# Reading a minibinder's interface with a DUF2267 protein

The starting design is a helical minibinder of 69 residues, set against a DUF2267 domain-containing protein.

Target: MSATTVPSVTTVSPATRALTPPSPTTLIPAPPHHPRPHGDDDAWTELVEAVRESGQYTTRSEAERVTRIVLSALGGHVIGDERVDLARALPEEAARVVAGQIPVTRRLTAAEFVESVAARIEGATPATARWDVSSVLSVLPRLIGDDLVTRILTQLPAGYALLFGRADLSPAS

Starting binder: SNEEEMEDLFIRFLRRFLREHPDFSEDRLYDVIRQMAEFFEGDEWRILDSILSNREILRELIEELRREQ

Predicted complex (target, then binder):
């Protein structure tokens, strides 16, 4: 259980401890009662936490749901070598979400992409969905690298750069 | 109340952008803001457009948000 500076409903997650009664001996760390995924589970957790911070979501559960919805939508829009490279660069859980999508026949504009995400979120408006989309996509450059993001943006209609947290960095004064 | 929600969300977008791009050219910032506004279509865009049409207020907002960095 955690309570921080943000008022929230205290929600107890399912137990993460062994099911057996506690032993009186606590000098040796007990192994987890179930093997926990290694490495990649931590990377997924870090991705979701980065999204939570970026989107200012109150709970990890909300950030995770948004992350899955947005990555699912992105997975339909990236093809070819960039799709493979994206899946390889992501945490395994995120890669499965992306790789499980059937590529769309027509690339949506950035506005249409945001609207497609809004349709998957109860109560969303285009603006709140845009916030959700950018909260996920803008985390990706530090996970998958700027070069791959640039290659992905090249496949997409104009307007996606800001969703990925990129300003159009054309030469400017 | 819709107007207040849209203004708050726009300010959140802009604040996050400026945090992520602390050295971004102010001359180009209007183009970025315009792109952000395109996601607020229909009646929502009209509300946001009234905020954006006052360049002096918008400039002061941008300066305030930069000080927060």
């Amino acid at each position: 259980m955690s309570a921080t500076t943000v008022p929230s409903v205290t929600t107890v997650s399912p137990a993460t401890r062994a099911l057996t009664p506690p032993s009186p001996t606590t000098l040796i760390p007990a192994p987890p009662h179930h093997p926990r995924p290694h490495g990649d589970d931590d990377a997924w957790t870090e991705l979701v936490e980065a999204v939570r911070e970026s989107g200012q979501y109150t709970t990890r559960s909300e950030a995770e749901r948004v992350t899955r919805i947005v990555l699912s939508a992105l997975g339909g829009h990236v093809i070819g070598d960039e799709r493979v490279d994206l899946a390889r660069a992501l945490p395994e859980e995120a890669a499965r979400v992306v790789a499980g999508q059937i590529p769309v026949t027509r690339r949506l504009t950035a506005a249409e992409f945001v609207e497609s995400v809004a349709a998957r979120i109860e109560g969303a408006t285009p603006a709140t969905a845009r916030w959700d989309v950018s909260s996920v996509l803008s985390v990706l450059p530090r996970l998958i690298g700027d070069d791959l993001v640039t290659r992905i943006l090249t496949q997409l209609p104009a307007g996606y750069a800001l969703l990925f947290g990129r300003a159009d960095l054309s030469p400017a004064s | 109340s819709n107007e207040e929600e849209m203004e708050d969300l726009f300010i959140r977008f802009l604040r996050r952008f400026l945090r992520e791009h602390p050295d971004f050219s102010e001359d180009r910032l209007y183009d970025v803001i315009r792109q952000m506004a395109e996601f607020f279509e229909g009646d929502e865009w009209r509300i946001l457009d009234s905020i954006l049409s006052n360049r002096e207020i918008l400039r002061e907002l941008i300066e305030e948000l930069r000080r927060e960095q």

The binder's first helix lies across the target's Trp131, and the loop after it meets the target's Gly165 and Ala167. Its second helix touches a largely nonpolar patch including the target's Ala110, Leu162 and Leu163.

All structures and binding changes here come from computation, with nothing measured. Each design is compared with the parent sequence, meaning the best so far. Swaps always refer to binder residues.

## The middle of the first helix

Problem: The binder's Arg16 hydrogen-bonds to the target's Ser54, Ser134 and Ser135 and rests against Trp131. What would you expect from R16Y?

Solution: Expect much weaker binding. The prediction finds no reliable placement for the binder. Tyrosine could lie against tryptophan, but probably cannot replace arginine's fan of hydrogen-bond donors.

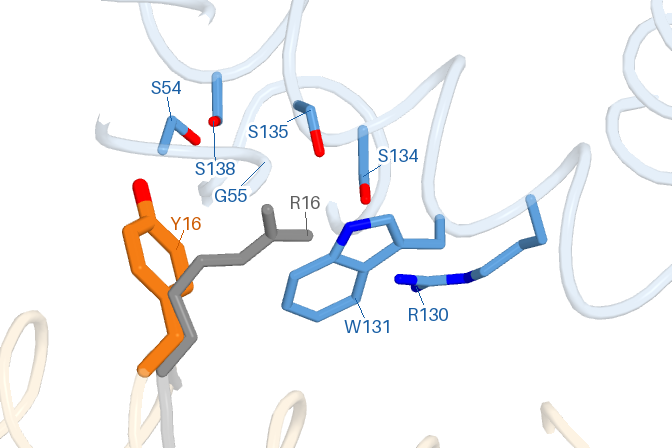
R16Y is overlaid on the parent's pose near the target's Ser54, Trp131 and Ser135, with the old side chain gray, the new one orange and target residues blue. Only one of the repeated predictions is pictured each time, with dashes for its possible hydrogen bonds; only those that persist from model to model count as bonds in the text.

Problem: R16Y + E41Q replaces the same arginine along with Glu41, a binder loop residue that grazes the target's Ala111. Does the pair help or harm predicted binding?

Solution: It harms it greatly, again leaving the pose uncertain. R16Y does this by itself, so little can be learned about Gln41.

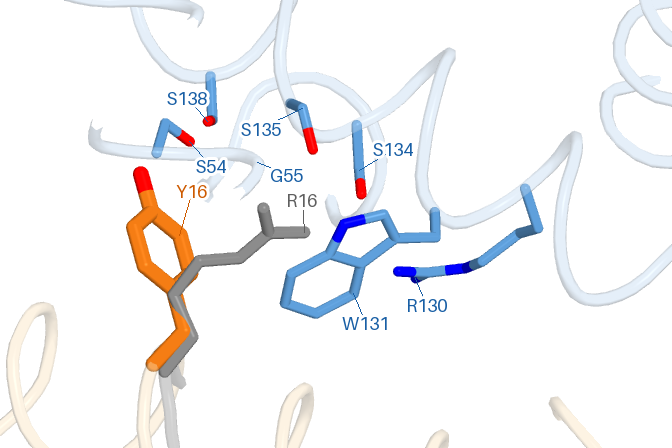
The pair's R16Y swap is overlaid on the parent's pose beside the target's Ser54, Trp131 and Ser134.

Problem: R16E puts an acid where the binder's arginine meets the target's serines. Is this design predicted to bind worse?

Solution: Yes, far worse, with no dependable pose. Glutamate is shorter and accepts hydrogen bonds, so it likely cannot satisfy partners such as the backbone carbonyl of the target's Ser54.

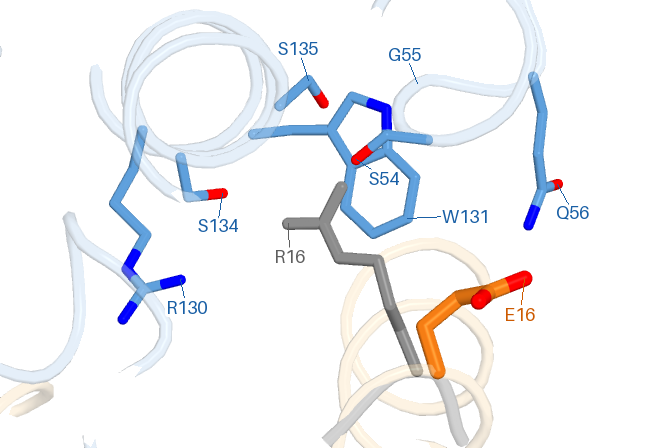
R16E is overlaid on the parent's pose near the target's Ser54, Ser134 and Ser135.

## The loop after the second helix

Problem: E41K reverses the charge of the binder residue that brushes the target's Ala111. Does it reduce predicted affinity?

Solution: No, affinity seems to rise sharply, and E41K joins the parent sequence. Lys41 makes no lasting contact, but the binder shifts. Its Phe40 settles on the target's Ala110 and Ala111, while its Phe39 leaves Ala110 and Leu163 for Ala158. The gain may come from this reseating of the rings, though the contacts do not reveal why lysine prompts it.

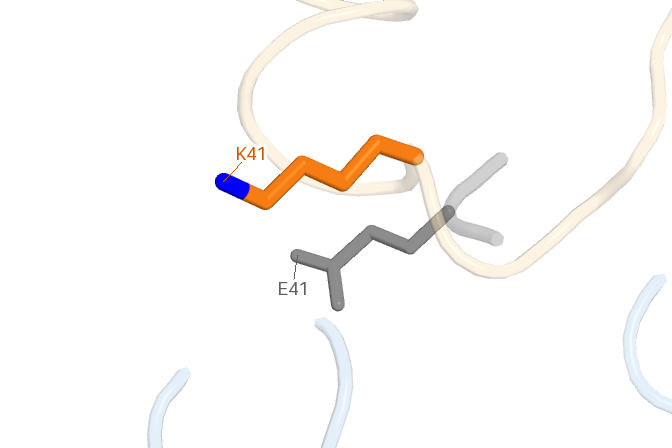
E41K appears with the old binder overlaid on the new pose and no target residue near enough to draw.

## Around the loop between the first two helices

Problem: The binder's Phe13 lightly touches the target's Trp131, Ser134 and Leu162, and its Arg28 skims Ala167 and Asp168. What would you expect from F13G + R28Q?

Solution: Expect much weaker binding, with no well-defined pose in the model. Glycine removes a large ring and tends to loosen helices, making it a plausible cause, but this design alone cannot separate the swaps.

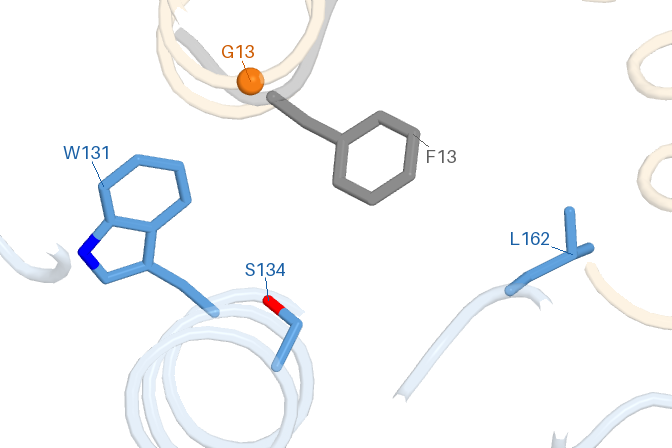
F13G is overlaid on the parent's pose beside the target's Trp131, Ser134 and Leu162.

Problem: The binder's His21 hydrogen-bonds to the backbone of the target's Gly165. Does H21N help or harm?

Solution: It harms predicted binding, although Asn21 keeps that bond. The pose moves: the binder's Met6 and Phe13 gain packing on the target's Ala127 and Ser134, while its Trp45 leaves Arg130. That loss may matter, but the contacts give no clear explanation.

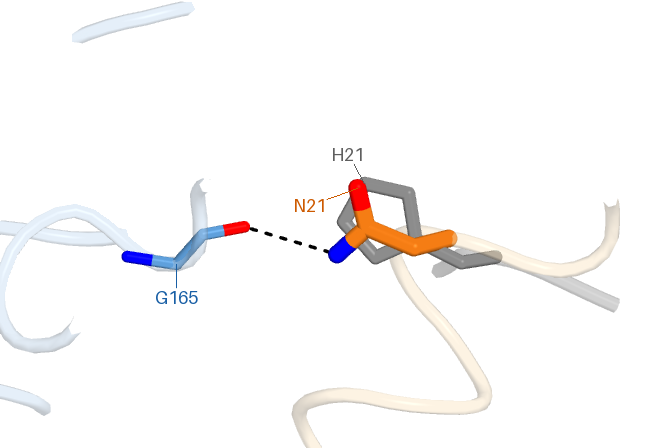
H21N is shown with the target's Gly165.

Problem: H21S puts a smaller polar side chain in place of the histidine bonded to the target's Gly165. Will the modelled binding be worse?

Solution: Yes, worse. Ser21 seems too short to hold the bond. As the binder shifts, its Phe24 leaves the target's Ala167 and its Trp45 leaves Arg130, despite new contacts from its Arg12 and Phe13. Since asparagine keeps the bond and also falls behind, the shift common to both may be the better clue.

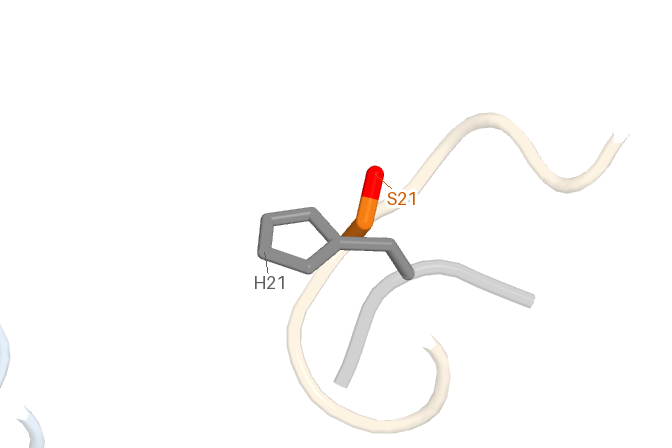
H21S appears with the old binder overlaid on the new pose and no target residue within drawing range.

Problem: R28Q alone removes the binder arginine that skims the target's Ala167 and Asp168. Does it reduce computed affinity?

Solution: No, affinity seems to increase, and R28Q is carried forward alongside E41K. The pose shifts and Gln28 has no consistent partner, so the contacts leave the gain unexplained. The result does point to F13G as the trouble in the earlier pair.

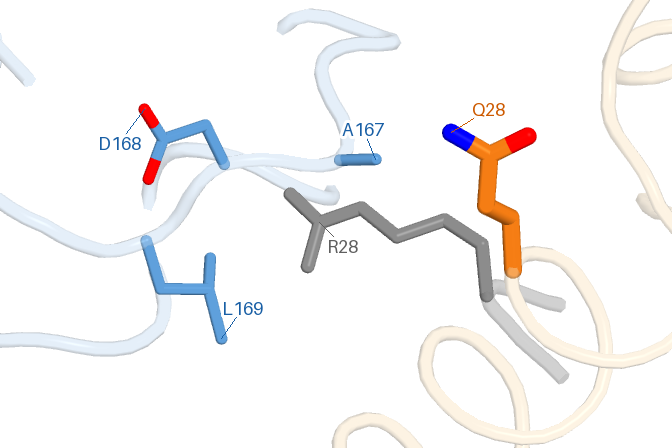
R28Q is shown near the target's Ala167, Asp168 and Leu169.

## Along the first helix and across to Phe40

Problem: The binder's Phe13 sits lightly against the target's Trp131, Ser134 and Leu162, while its Phe17 lies on Gly165, Arg166 and Ala167. What would you expect from F13Y + F17K?

Solution: Expect weaker binding in the model. Tyr13 packs against the target's Trp131, but Lys17 only grazes Gly165. The binder shifts, bringing its Arg12 and Arg15 to the target's Gln56 while its His21 and Phe24 lose their contacts. Lysine may cover the target's loop less well than a flat ring, though neither swap is tested alone.

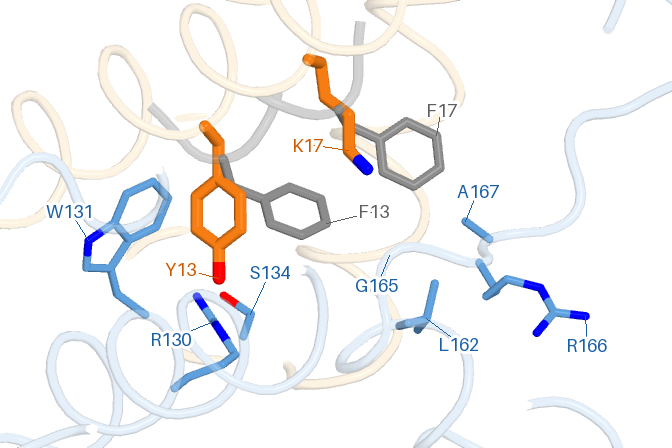
F13Y + F17K is shown with the target's Trp131, Leu162, Gly165 and Ala167.

Problem: R16Y + F40I replaces the binder's serine-binding arginine and the ring that covers the target's Ala110, Ala111, Arg130, Leu162 and Leu163. Does this help or harm?

Solution: It harms predicted binding severely, and no trustworthy pose emerges. R16Y has already done as much on an earlier parent, so isoleucine's effect remains unknown.

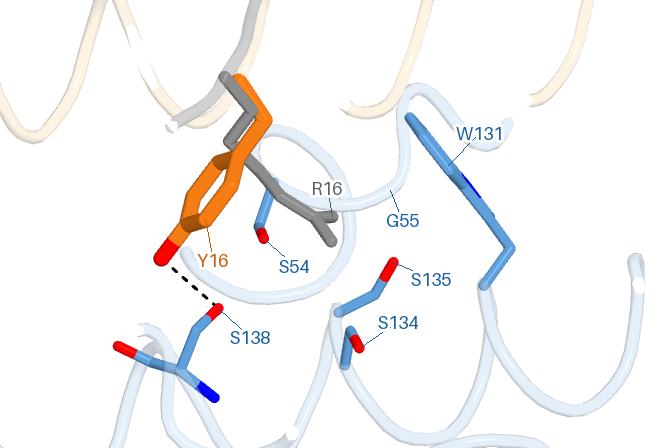
The R16Y swap of this pair is shown with the target's Ser54, Trp131 and Ser135.

Problem: The binder's Leu9 nestles against the target's Ala127, Thr128 and Trp131. Is L9M predicted to bind worse?

Solution: No, about equally, and the parent sequence stays. Met9 keeps the target's Ala127 and Trp131 but lets go of Thr128, and the binder's Val32 loses Ala167. A similarly sized nonpolar side chain apparently does much the same job.

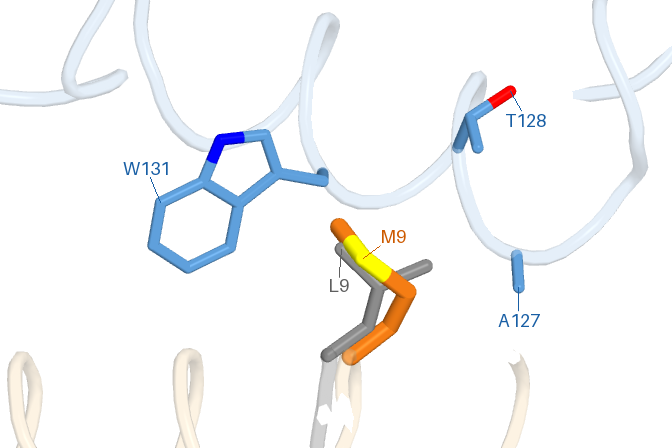
L9M is shown against the target's Ala127, Thr128 and Trp131.

Problem: F13V + D43K shrinks the binder's ring near the target's Trp131 and replaces Asp43, which forms a salt bridge with the target's Arg130. Does it reduce predicted affinity?

Solution: Yes, affinity seems to fall steeply. Val13 packs on the target's Trp131, but Lys43 finds no partner. The binder's Phe17 loses Arg166 and its Met36 loses Leu162, although its Arg12 gains hydrogen bonds to Gly55 and Gln56. The broken salt bridge, charge repulsion and valine's poor fit in helices could all contribute.

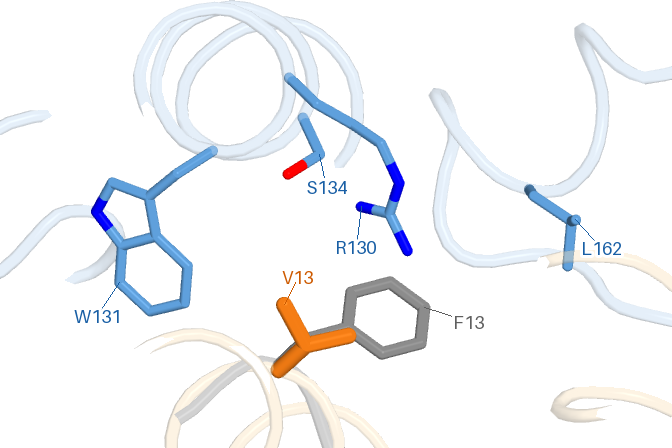
F13V is shown near the target's Arg130, Trp131, Ser134 and Leu162.

Problem: The binder's Phe40 spans the target's Ala110, Ala111, Arg130, Leu162 and Leu163. What would you expect from F40R alone?

Solution: Expect far weaker binding in the prediction. Arg40 merely brushes the target's Arg130. The binder's Val32 also loses Ala167, while its Arg12 gains a bond to Gln56. A positive side chain likely suits neither this greasy patch nor the arginine beside it.

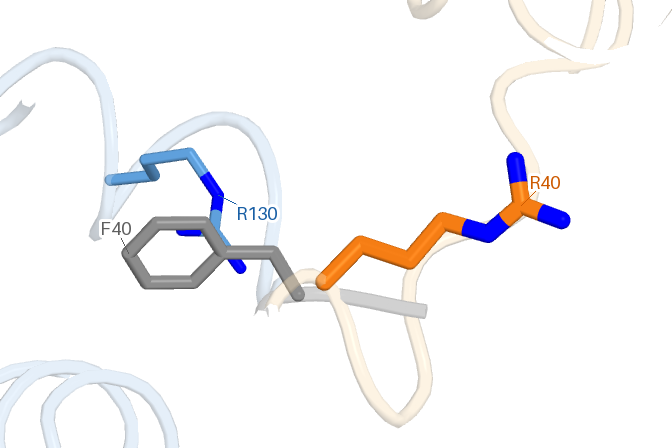
F40R is shown near the target's Arg130, with the old binder overlaid on the new pose.

## Facing the target's serines

Problem: R16N puts a neutral amide where the binder's Arg16 bonds to the target's Ser54, Ser134 and Ser135. Does it help or harm?

Solution: It harms computed binding greatly, and the binder's placement becomes uncertain. Asparagine can donate hydrogen bonds but probably lacks the reach.

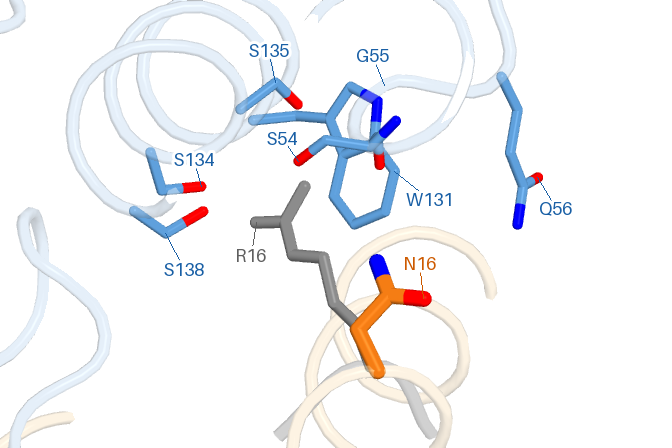
R16N is overlaid on the parent's pose near the target's Ser54, Trp131 and Ser135.

Problem: R16H + F39Y replaces that arginine and adds a hydroxyl to the binder's Phe39, which rests on the target's Ala158 and Gly159. Is this design expected to bind worse?

Solution: Yes, far worse, with no convincing pose. Histidine probably cannot span the serines, in keeping with the other replacements of Arg16, but the effect of F39Y cannot be separated out.

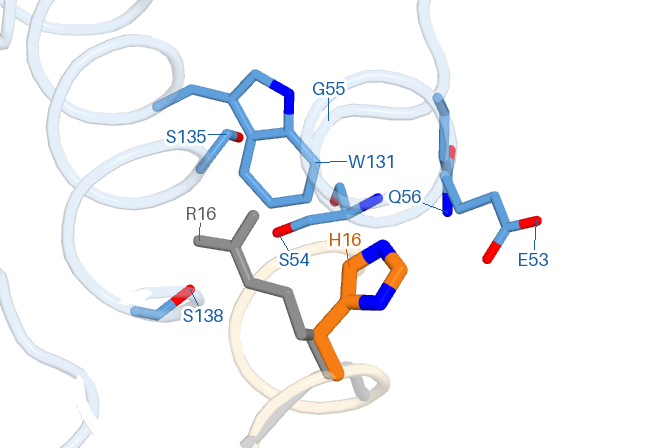
R16H is overlaid on the parent's pose beside the target's Ser54, Trp131 and Ser135.

## The two ends of the first helix

Problem: The binder's Met6 packs against the target's Ala127, and its His21 bonds to the backbone of Gly165. Does M6A + H21N reduce predicted affinity?

Solution: No, affinity seems to increase, and both swaps are kept. Ala6 only grazes the target's Ala127, and Asn21 holds the Gly165 bond. The binder's Glu5, Arg12 and Phe13 gain contacts with the target's Thr128, Gln56 and Ser134, respectively. Less bulk may let the helix settle closer. However, H21N alone did worse before R28Q was present, and M6A is never tried alone, so neither can claim the credit.

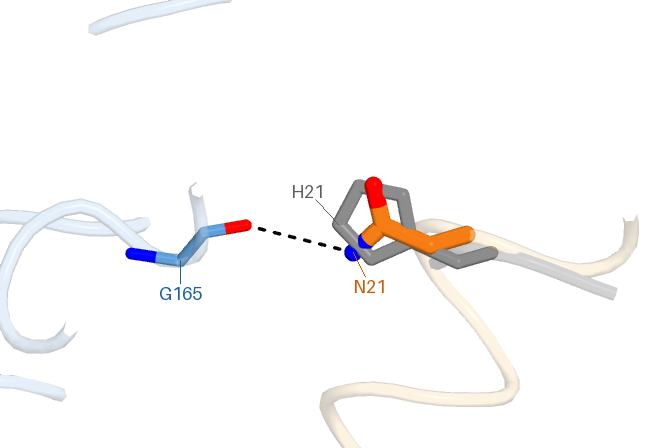
The H21N swap of this pair is shown with the target's Gly165.

## What the target wants from a binder

The best design overall carries M6A + H21N + R28Q + E41K. It is predicted to bind far better than the starting design, with a confidently modelled interface.

Final binder: SNEEEAEDLFIRFLRRFLRENPDFSEDQLYDVIRQMAEFFKGDEWRILDSILSNREILRELIEELRREQ

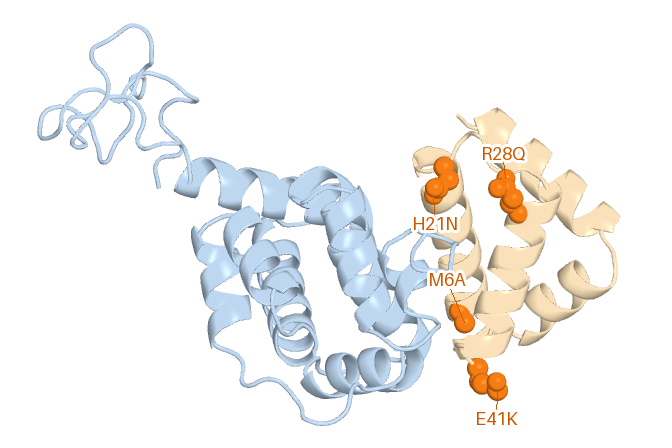
The whole final complex shows the target in pale blue and the binder in pale orange, with orange spheres marking side chains that differ from the start.

The predictions favor arginine at binder position 16, long enough to lie against the target's Trp131 and bond to Ser54, Ser134 and Ser135. Every design replacing it loses a reliable pose. Around it, they favor leucine or methionine at position 9 and, less certainly, phenylalanine at 13 and 17.

The target's patch around Ala110, Leu162 and Leu163 appears to want a nonpolar ring, supplied by the binder's Phe40 with Met36 and Phe39 nearby. An acidic partner for the target's Arg130 also seems useful, and in the final model it is the binder's Glu44. Binder position 21 can reach the Gly165 backbone with histidine or asparagine, the preference apparently depending on the surrounding sequence.

The predictions argue against glycine at binder position 13, serine at 21, arginine at 40 and, tentatively, lysine at 17 or 43. They favor Gln28 and Lys41 at the rim, where neither holds a lasting contact and each may act through how the rest of the binder sits.